# Fitting a helical minibinder to MraZ

This site on MraZ, a bacterial transcriptional regulator, asks a binder to cover a broad spread of leucines and phenylalanines while accommodating the charged side chains among them. Burying the greasy surface is generally favorable, but taking water away from a charge is costly unless something replaces it.

Target sequence: MFMGEFQHSIDEKGRIIIPAKFRELLGTSFVVTRGLDHCLFVYPMEEWSLLEQKLKSLPLMKADARAFSRFFFSGATEVEWDKQGRINLPGNLRQYAKLEKECVIIGVSNRVEIWSKETWSEYCDHSEQSFNEIAEKLVDFDFDL

Starting binder, 73 residues in four helices: SLLRLLALADKAAKEGDEYGVIMAFVEYIRIYGAEDYENIRKFVEFILEAEKEYNPDDEEHIEYLESMVEGLQ

The two are predicted to dock like this:
Amino acid sequence: MFMGEFQHSIDEKGRIIIPAKFRELLGTSFVVTRGLDHCLFVYPMEEWSLLEQKLKSLPLMKADARAFSRFFFSGATEVEWDKQGRINLPGNLRQYAKLEKECVIIGVSNRVEIWSKETWSEYCDHSEQSFNEIAEKLVDFDFDL
Amino acid sequence: SLLRLLALADKAAKEGDEYGVIMAFVEYIRIYGAEDYENIRKFVEFILEAEKEYNPDDEEHIEYLESMVEGLQ
């Protein structure tokens, strides 16, 4: 289980150290993808495969495998450790998440997230306002949860 | 929470971040599973209405979401 918040810097080549506790849980290879709200999601390969299976079980996903592949895999890449326990983040992912220097790395149960420090601060500061706006919209959708 | 996922999906749609909208749905399925078609459909309907509001010209994406809603009936 991934838990905690850590700060590390990304270097000029896009390499960043992942906390040792998370490296143990991620294994030898894993997936980095674009996440929500301009962060990166990092999944153990086993977790990525389970998620894919769940999504493919839906009737529409089975019928339109090409559309599924386009949307699901287009922002993801398989990543391995270097000799120093760093990962090398591709430029497109670094640009998406605005990773230039200071990063925040968090554990979220069965995945890791990588944020720029600035984006993480903005997310934490503004999430309450978004909740209020969405709560008003929810009245129209009658969720049973 | 569900409210958090809906907020993130709405923000992604407003920003024109098509992948972010898809990842909100992916995250919903990760947390709540793929078994409750009625609630999955409601989540996709929320996304569909947001995309129609913010990105009405992205016809391919809207058609895909409409097909998902129909498949979850």

All structures and effects here are computed from models of the interface, and none is measured. Each variant is made from the template, meaning the best design so far, and compared with it. Residues belong to the binder unless marked as MraZ or target residues.

## Helix 2 and its flanks

Y19→D is predicted to be harmless, with no gain, so the template stays. The tyrosine lies against MraZ R34 and hydrogen-bonds to target T33. Aspartate forms a salt bridge with that arginine instead, apparently an even trade.

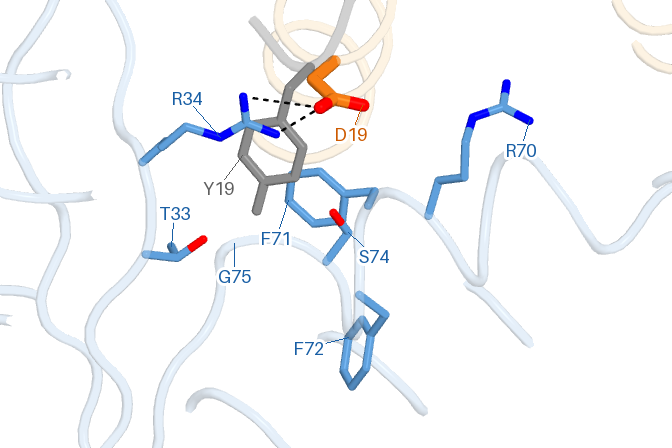
Y19→D near target T33 and R34, with the old side chain gray, the new one orange and target residues blue. Dashes in these pictures mark polar contacts in a single prediction; the text goes by what most predictions agree on, which may be fewer bonds.

With A34→P, the modelled interface improves, and the edit is kept. In the loop after helix 2, alanine touches MraZ L58, while proline also reaches target K54. Proline restricts the backbone, so a steadier loop may add to the benefit, although Y19 loses its hydrogen bond.

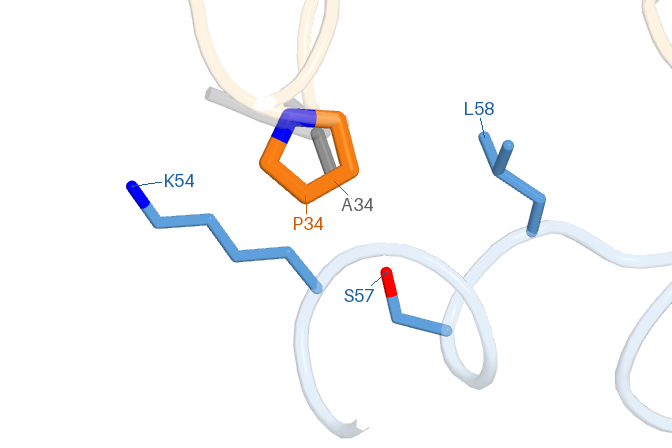
A34→P beside target K54, S57 and L58.

L8→Y/Y64→F outperforms the template in silico and replaces it. On helix 1, tyrosine covers MraZ L36 and D37 as leucine does. On helix 4, position 64 loses its hydroxyl and shifts from target L60 to A67. Tyrosine may suit a partly polar edge and phenylalanine a nonpolar patch, but their contributions cannot be separated.

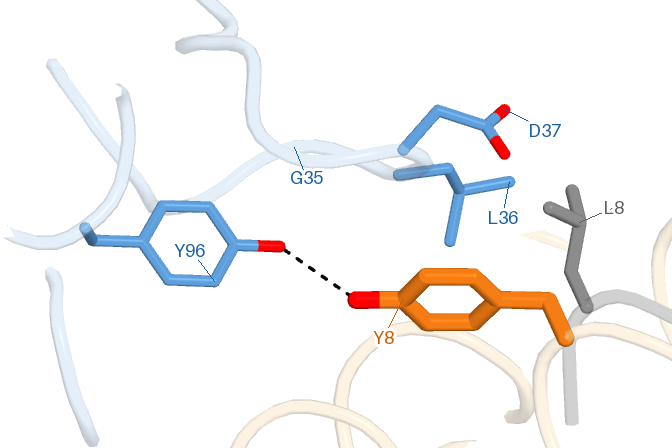
L8→Y beside target L36, D37 and Y96.

E27→V is predicted to be very harmful and is dropped. This helix 2 glutamate rests against MraZ L36 and forms a salt bridge with target R111. With valine, the binder cannot be placed reliably. A short hydrocarbon side chain plausibly leaves the arginine without a partner in greasy surroundings.

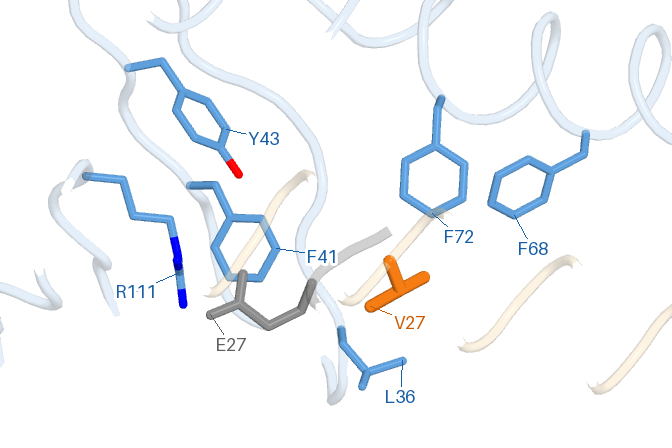
E27→V near target L36, Y43 and R111.

I29→V/H61→F performs about level with the template and is not adopted. The smaller valine on helix 2 still meets MraZ K54, L55 and L58. On helix 4, phenylalanine reaches target F71 where histidine has no consistent partner, yet the added contact brings no net benefit.

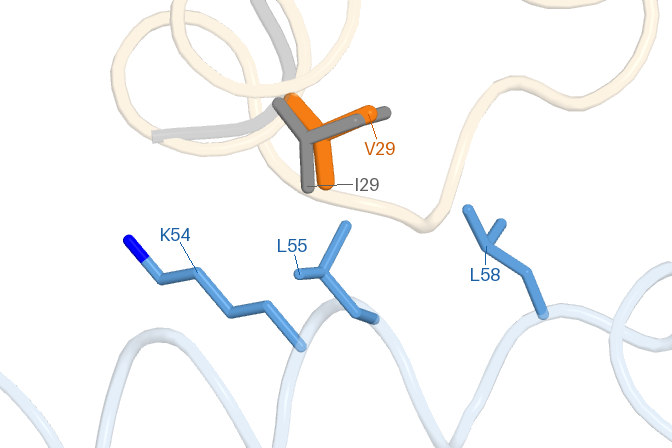
I29→V against target K54, L55 and L58.

The modelled interface deteriorates sharply with E27→D/E53→W/L72→S, which is discarded. In the template, E53 only grazes MraZ K137, and L72 grazes target L58 and P59. The variant has no dependable pose. Shortening the acid that pairs with target R111 is a reasonable suspect, though the other edits may contribute.

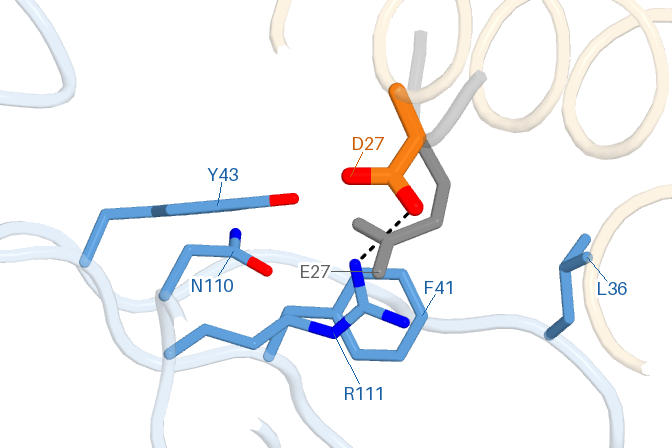
E27→D near target L36, N110 and R111.

F25→W/E27→D/K42→L also underperforms badly in silico. Tryptophan extends position 25 from MraZ L58 to L55 and L60 as well, and aspartate retains the bridge to target R111. On helix 3, leucine stays against target F143 but cannot make lysine's hydrogen bond to the target D142 backbone. Crowding, a strained bridge or that missing bond could each outweigh the extra packing.

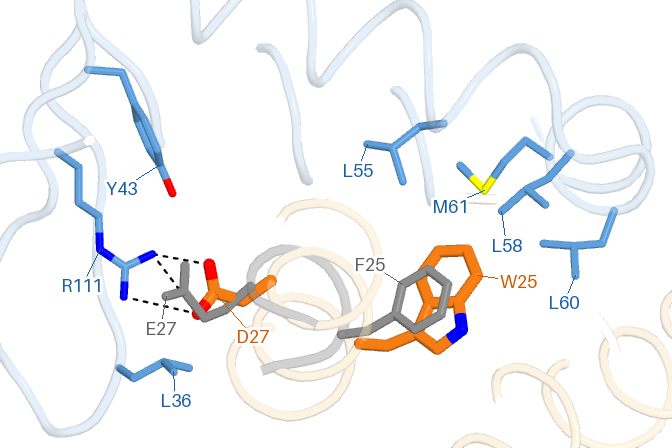
F25→W and E27→D with target L55, L58, L60 and R111.

M23→G/V26→G/E27→H is predicted to be severely harmful, and no trustworthy placement emerges. The edits remove side chains that meet MraZ R34, L51 and L55, along with the negative charge facing target R111. Glycine also tends to destabilize helices, so both the fold and its contacts may suffer.

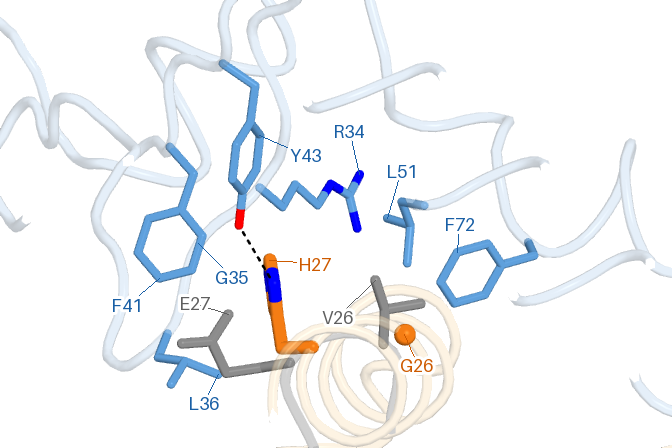
E27→H and V26→G near target L36, Y43, L51 and F72.

I22→V leaves the modelled interface about as good as before, and the template keeps isoleucine. Both residues touch MraZ F71, and valine also meets target F68. This aromatic patch seems to accept either branched hydrophobic side chain.

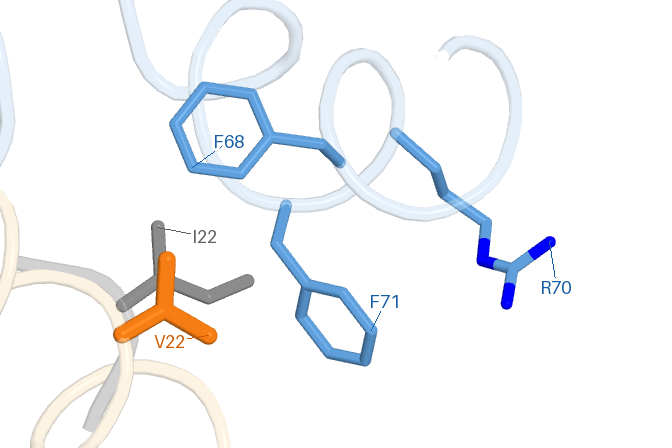
I22→V beside target F68 and F71.

## The outer contacts of helices 1, 3 and 4

L3→W/D10→W/E53→W is predicted to be harmless but no better, and is set aside. W3 lies against MraZ F131, L138 and L145, where leucine makes only glancing contact. W10 stays on target I134 but exchanges a salt bridge with target K137 for packing, while W53 finds no stable partner. Gains and losses may cancel.

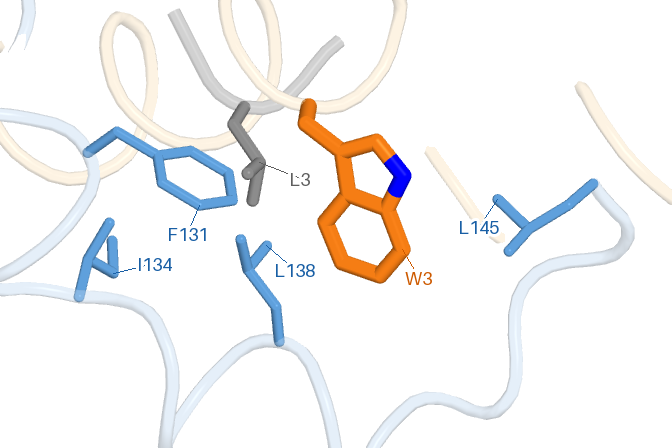
L3→W among target F131, I134, L138 and L145.

G71→S is predicted to be helpful and joins the template. Near the end of helix 4, glycine hardly reaches MraZ P59, whereas serine sits against both P59 and L60 of the target. A small side chain may fill the gap and steady the helix. Elsewhere, D17 gains a hydrogen bond to target H38.

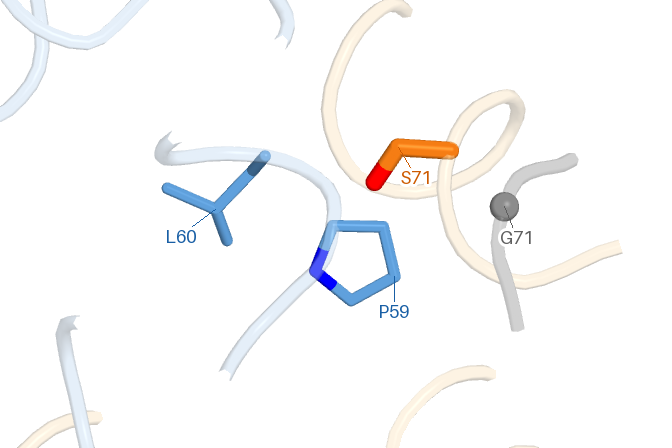
G71→S beside target P59 and L60.

P34→A/F46→Y underperforms in silico and is not kept. Alanine retains the loop's contacts with MraZ K54 and L58, while tyrosine on helix 3 keeps target F141 but loses target K137. The result fits the idea that proline helps through backbone shape, although the added hydroxyl at 46 could also be responsible.

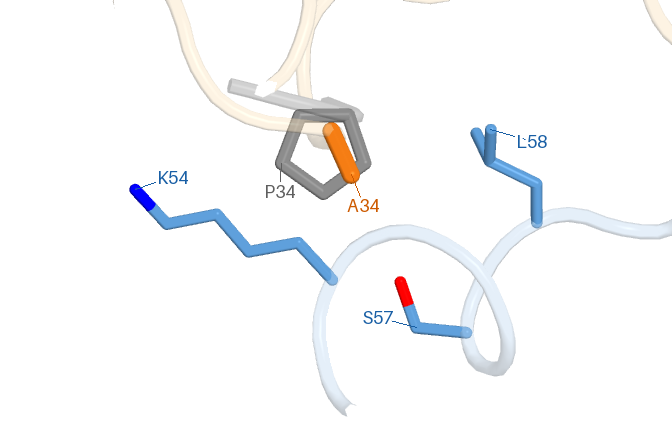
P34→A beside target K54 and L58.

The modelled interface improves with R4→M/A7→E/L72→F, and all three edits are carried forward. Methionine gives up arginine's hydrogen bond to MraZ Y123 and has no steady contact. Glutamate keeps alanine's contact with target I134 and adds target Q129. Phenylalanine spreads from target P59 onto L58 and L60, a nonpolar stretch that should suit a ring. No single edit can be given the credit.

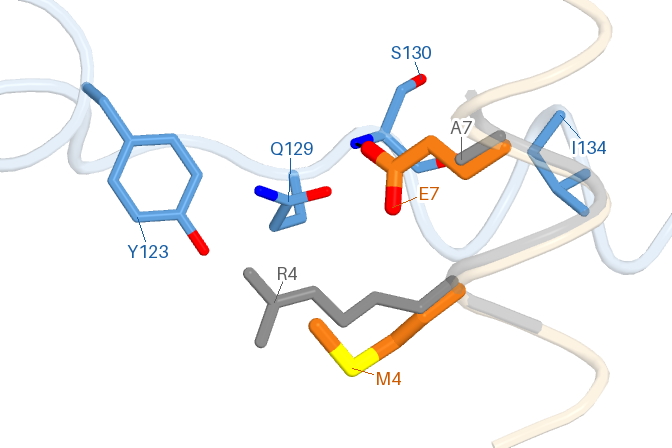
A7→E and R4→M near target Y123, Q129 and I134.

L3→G/Y8→M/E49→G is predicted to be very harmful, leaving the binder's position uncertain. In the template, L3 now sits against MraZ F131, I134 and L138, and E49 leans on target F141. Y8 covers target L36 and D37 and hydrogen-bonds to the latter's backbone. Methionine lacks the hydroxyl, and the glycines probably cost both packing and helix stability.

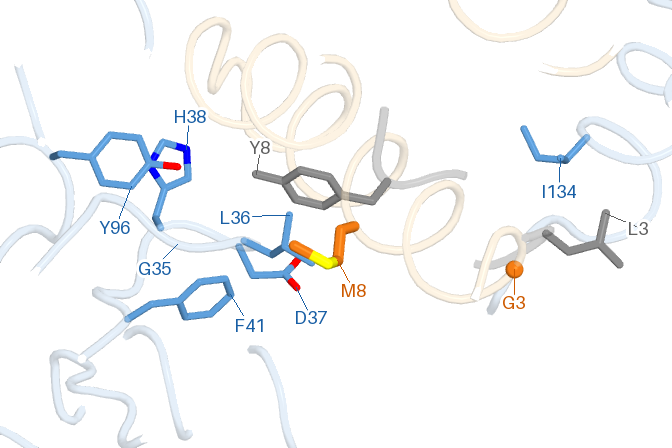
Y8→M and L3→G, laid onto the template's pose, near target L36, D37 and I134.

## The hydrophobic patches and their polar borders

With I22→E/R30→M/Y37→W, the modelled interface deteriorates. Position 22 still meets MraZ F71, and position 37 still meets target P59. Methionine removes a positive charge near target R111 and adds contact with target Y43, which looks attractive. However, a carboxylate against a phenyl ring may be costly, and K11 and D17 lose their polar links to target D37 and H38.

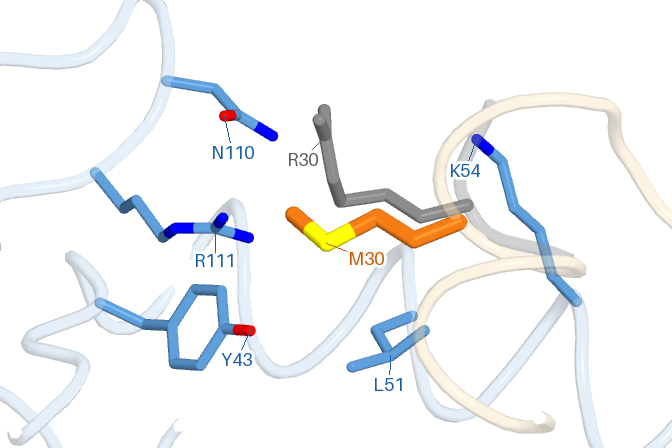
R30→M among target Y43, L51, K54 and R111.

L2→I/I40→L/E45→D underperforms by a wide margin in silico. Position 2 still touches MraZ F143, and position 40 still only brushes target L58. The shorter aspartate draws back from target F141, while S71 and F72 both lose target L60. These modest changes do not fully explain so large a drop.

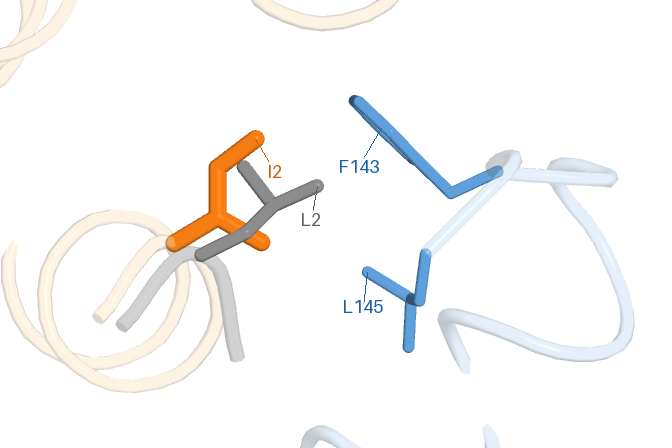
L2→I beside target F143 and L145.

I29→H is predicted to be strongly harmful. Histidine keeps isoleucine's contacts with MraZ K54, L55 and L58 and even adds a hydrogen bond to the target K54 backbone. Farther off, M23 loses target R34 and G35. Since a variant with valine here is tolerated, the likely problem is a polar ring sitting where the leucines favor an aliphatic group.

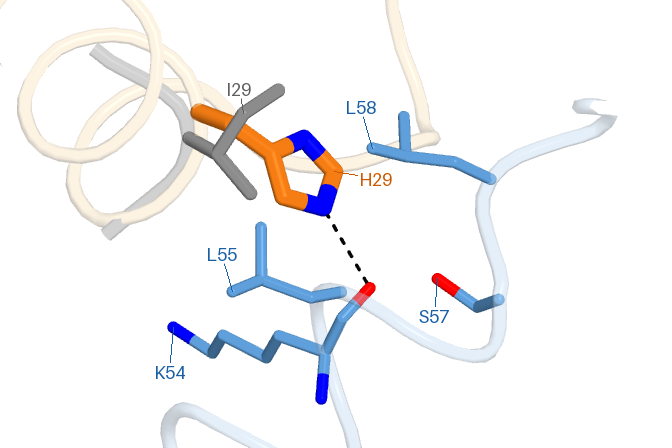
I29→H against target K54, L55 and L58.

E7→D makes little difference in silico, so glutamate stays. The shorter acid keeps MraZ I134 and lets go of target Q129, suggesting that the glutamine contact is dispensable.

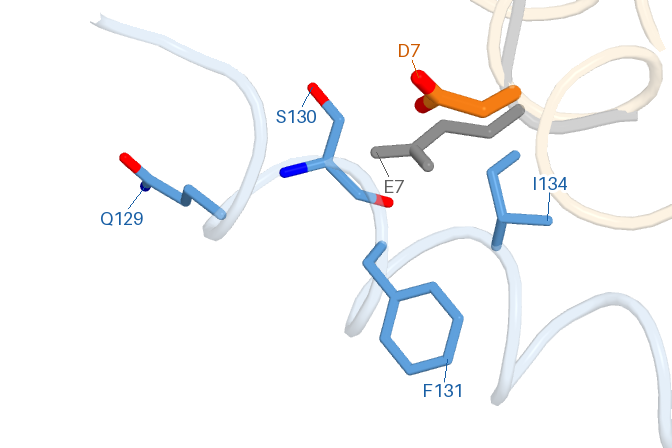
E7→D near target Q129, S130 and I134.

Y19→E is predicted to be harmless, without displacing the template. Glutamate keeps the contact with MraZ F71 and replaces tyrosine's packing against target R34 with a salt bridge. As with aspartate, pairing with this arginine seems worth about as much as covering it.

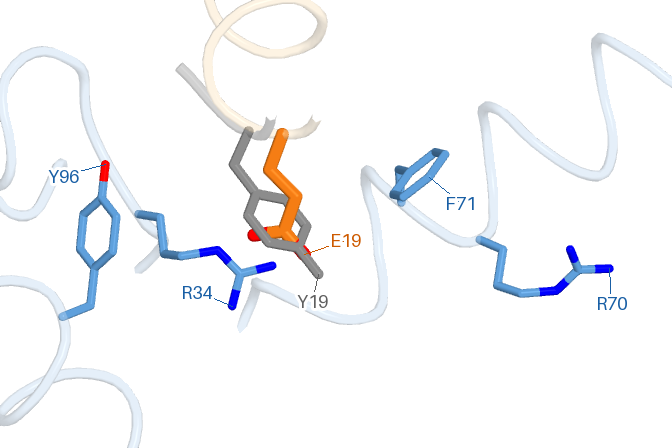
Y19→E beside target R34 and F71.

## The whole interface

The best design carries R4→M/A7→E/L8→Y/A34→P/Y64→F/G71→S/L72→F. It far outperforms the starting binder in silico, and its interface is predicted with confidence.

Final sequence: SLLMLLEYADKAAKEGDEYGVIMAFVEYIRIYGPEDYENIRKFVEFILEAEKEYNPDDEEHIEFLESMVESFQ

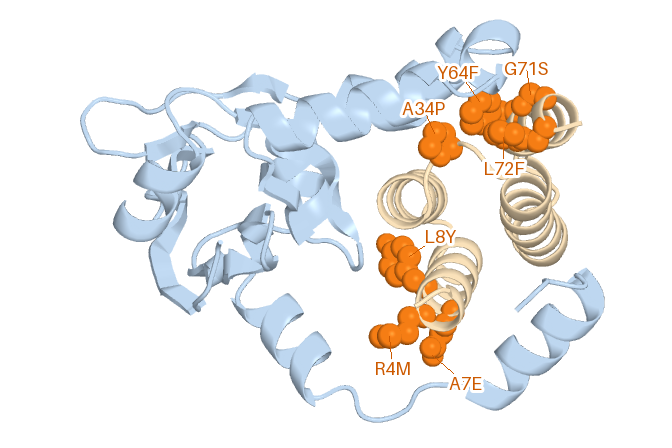
The final complex, with MraZ pale blue, the binder pale orange and side chains that differ from the start as orange spheres.

The predictions favor a hydrophobic face on helix 2, where I22, M23, F25, V26 and I29 cover the patch formed by MraZ L51, L55, L58, F68, F71 and F72. Positions 22 and 29 suit branched aliphatic side chains. Beside them, glutamate is favored at 27, opposite target R111. Every variant that replaces it fares far worse, though only valine is tested alone.

Around this core, the models favor proline at 34 and serine at 71. Tyrosine at 8 and phenylalanines at 64 and 72 belong to successful combinations. L2, L3, L6, K42 and F46 cover the target's C-terminal stretch, while position 19 accepts tyrosine or an acid, and position 7 accepts either acid.

The predictions argue against histidine at 29 and, less directly, against a charge at 22 or glycines along the contacting helices. They also give no reason to add bulk or hydrogen bonds for their own sake, since a new contact seems to pay only when the side chain suits its surroundings.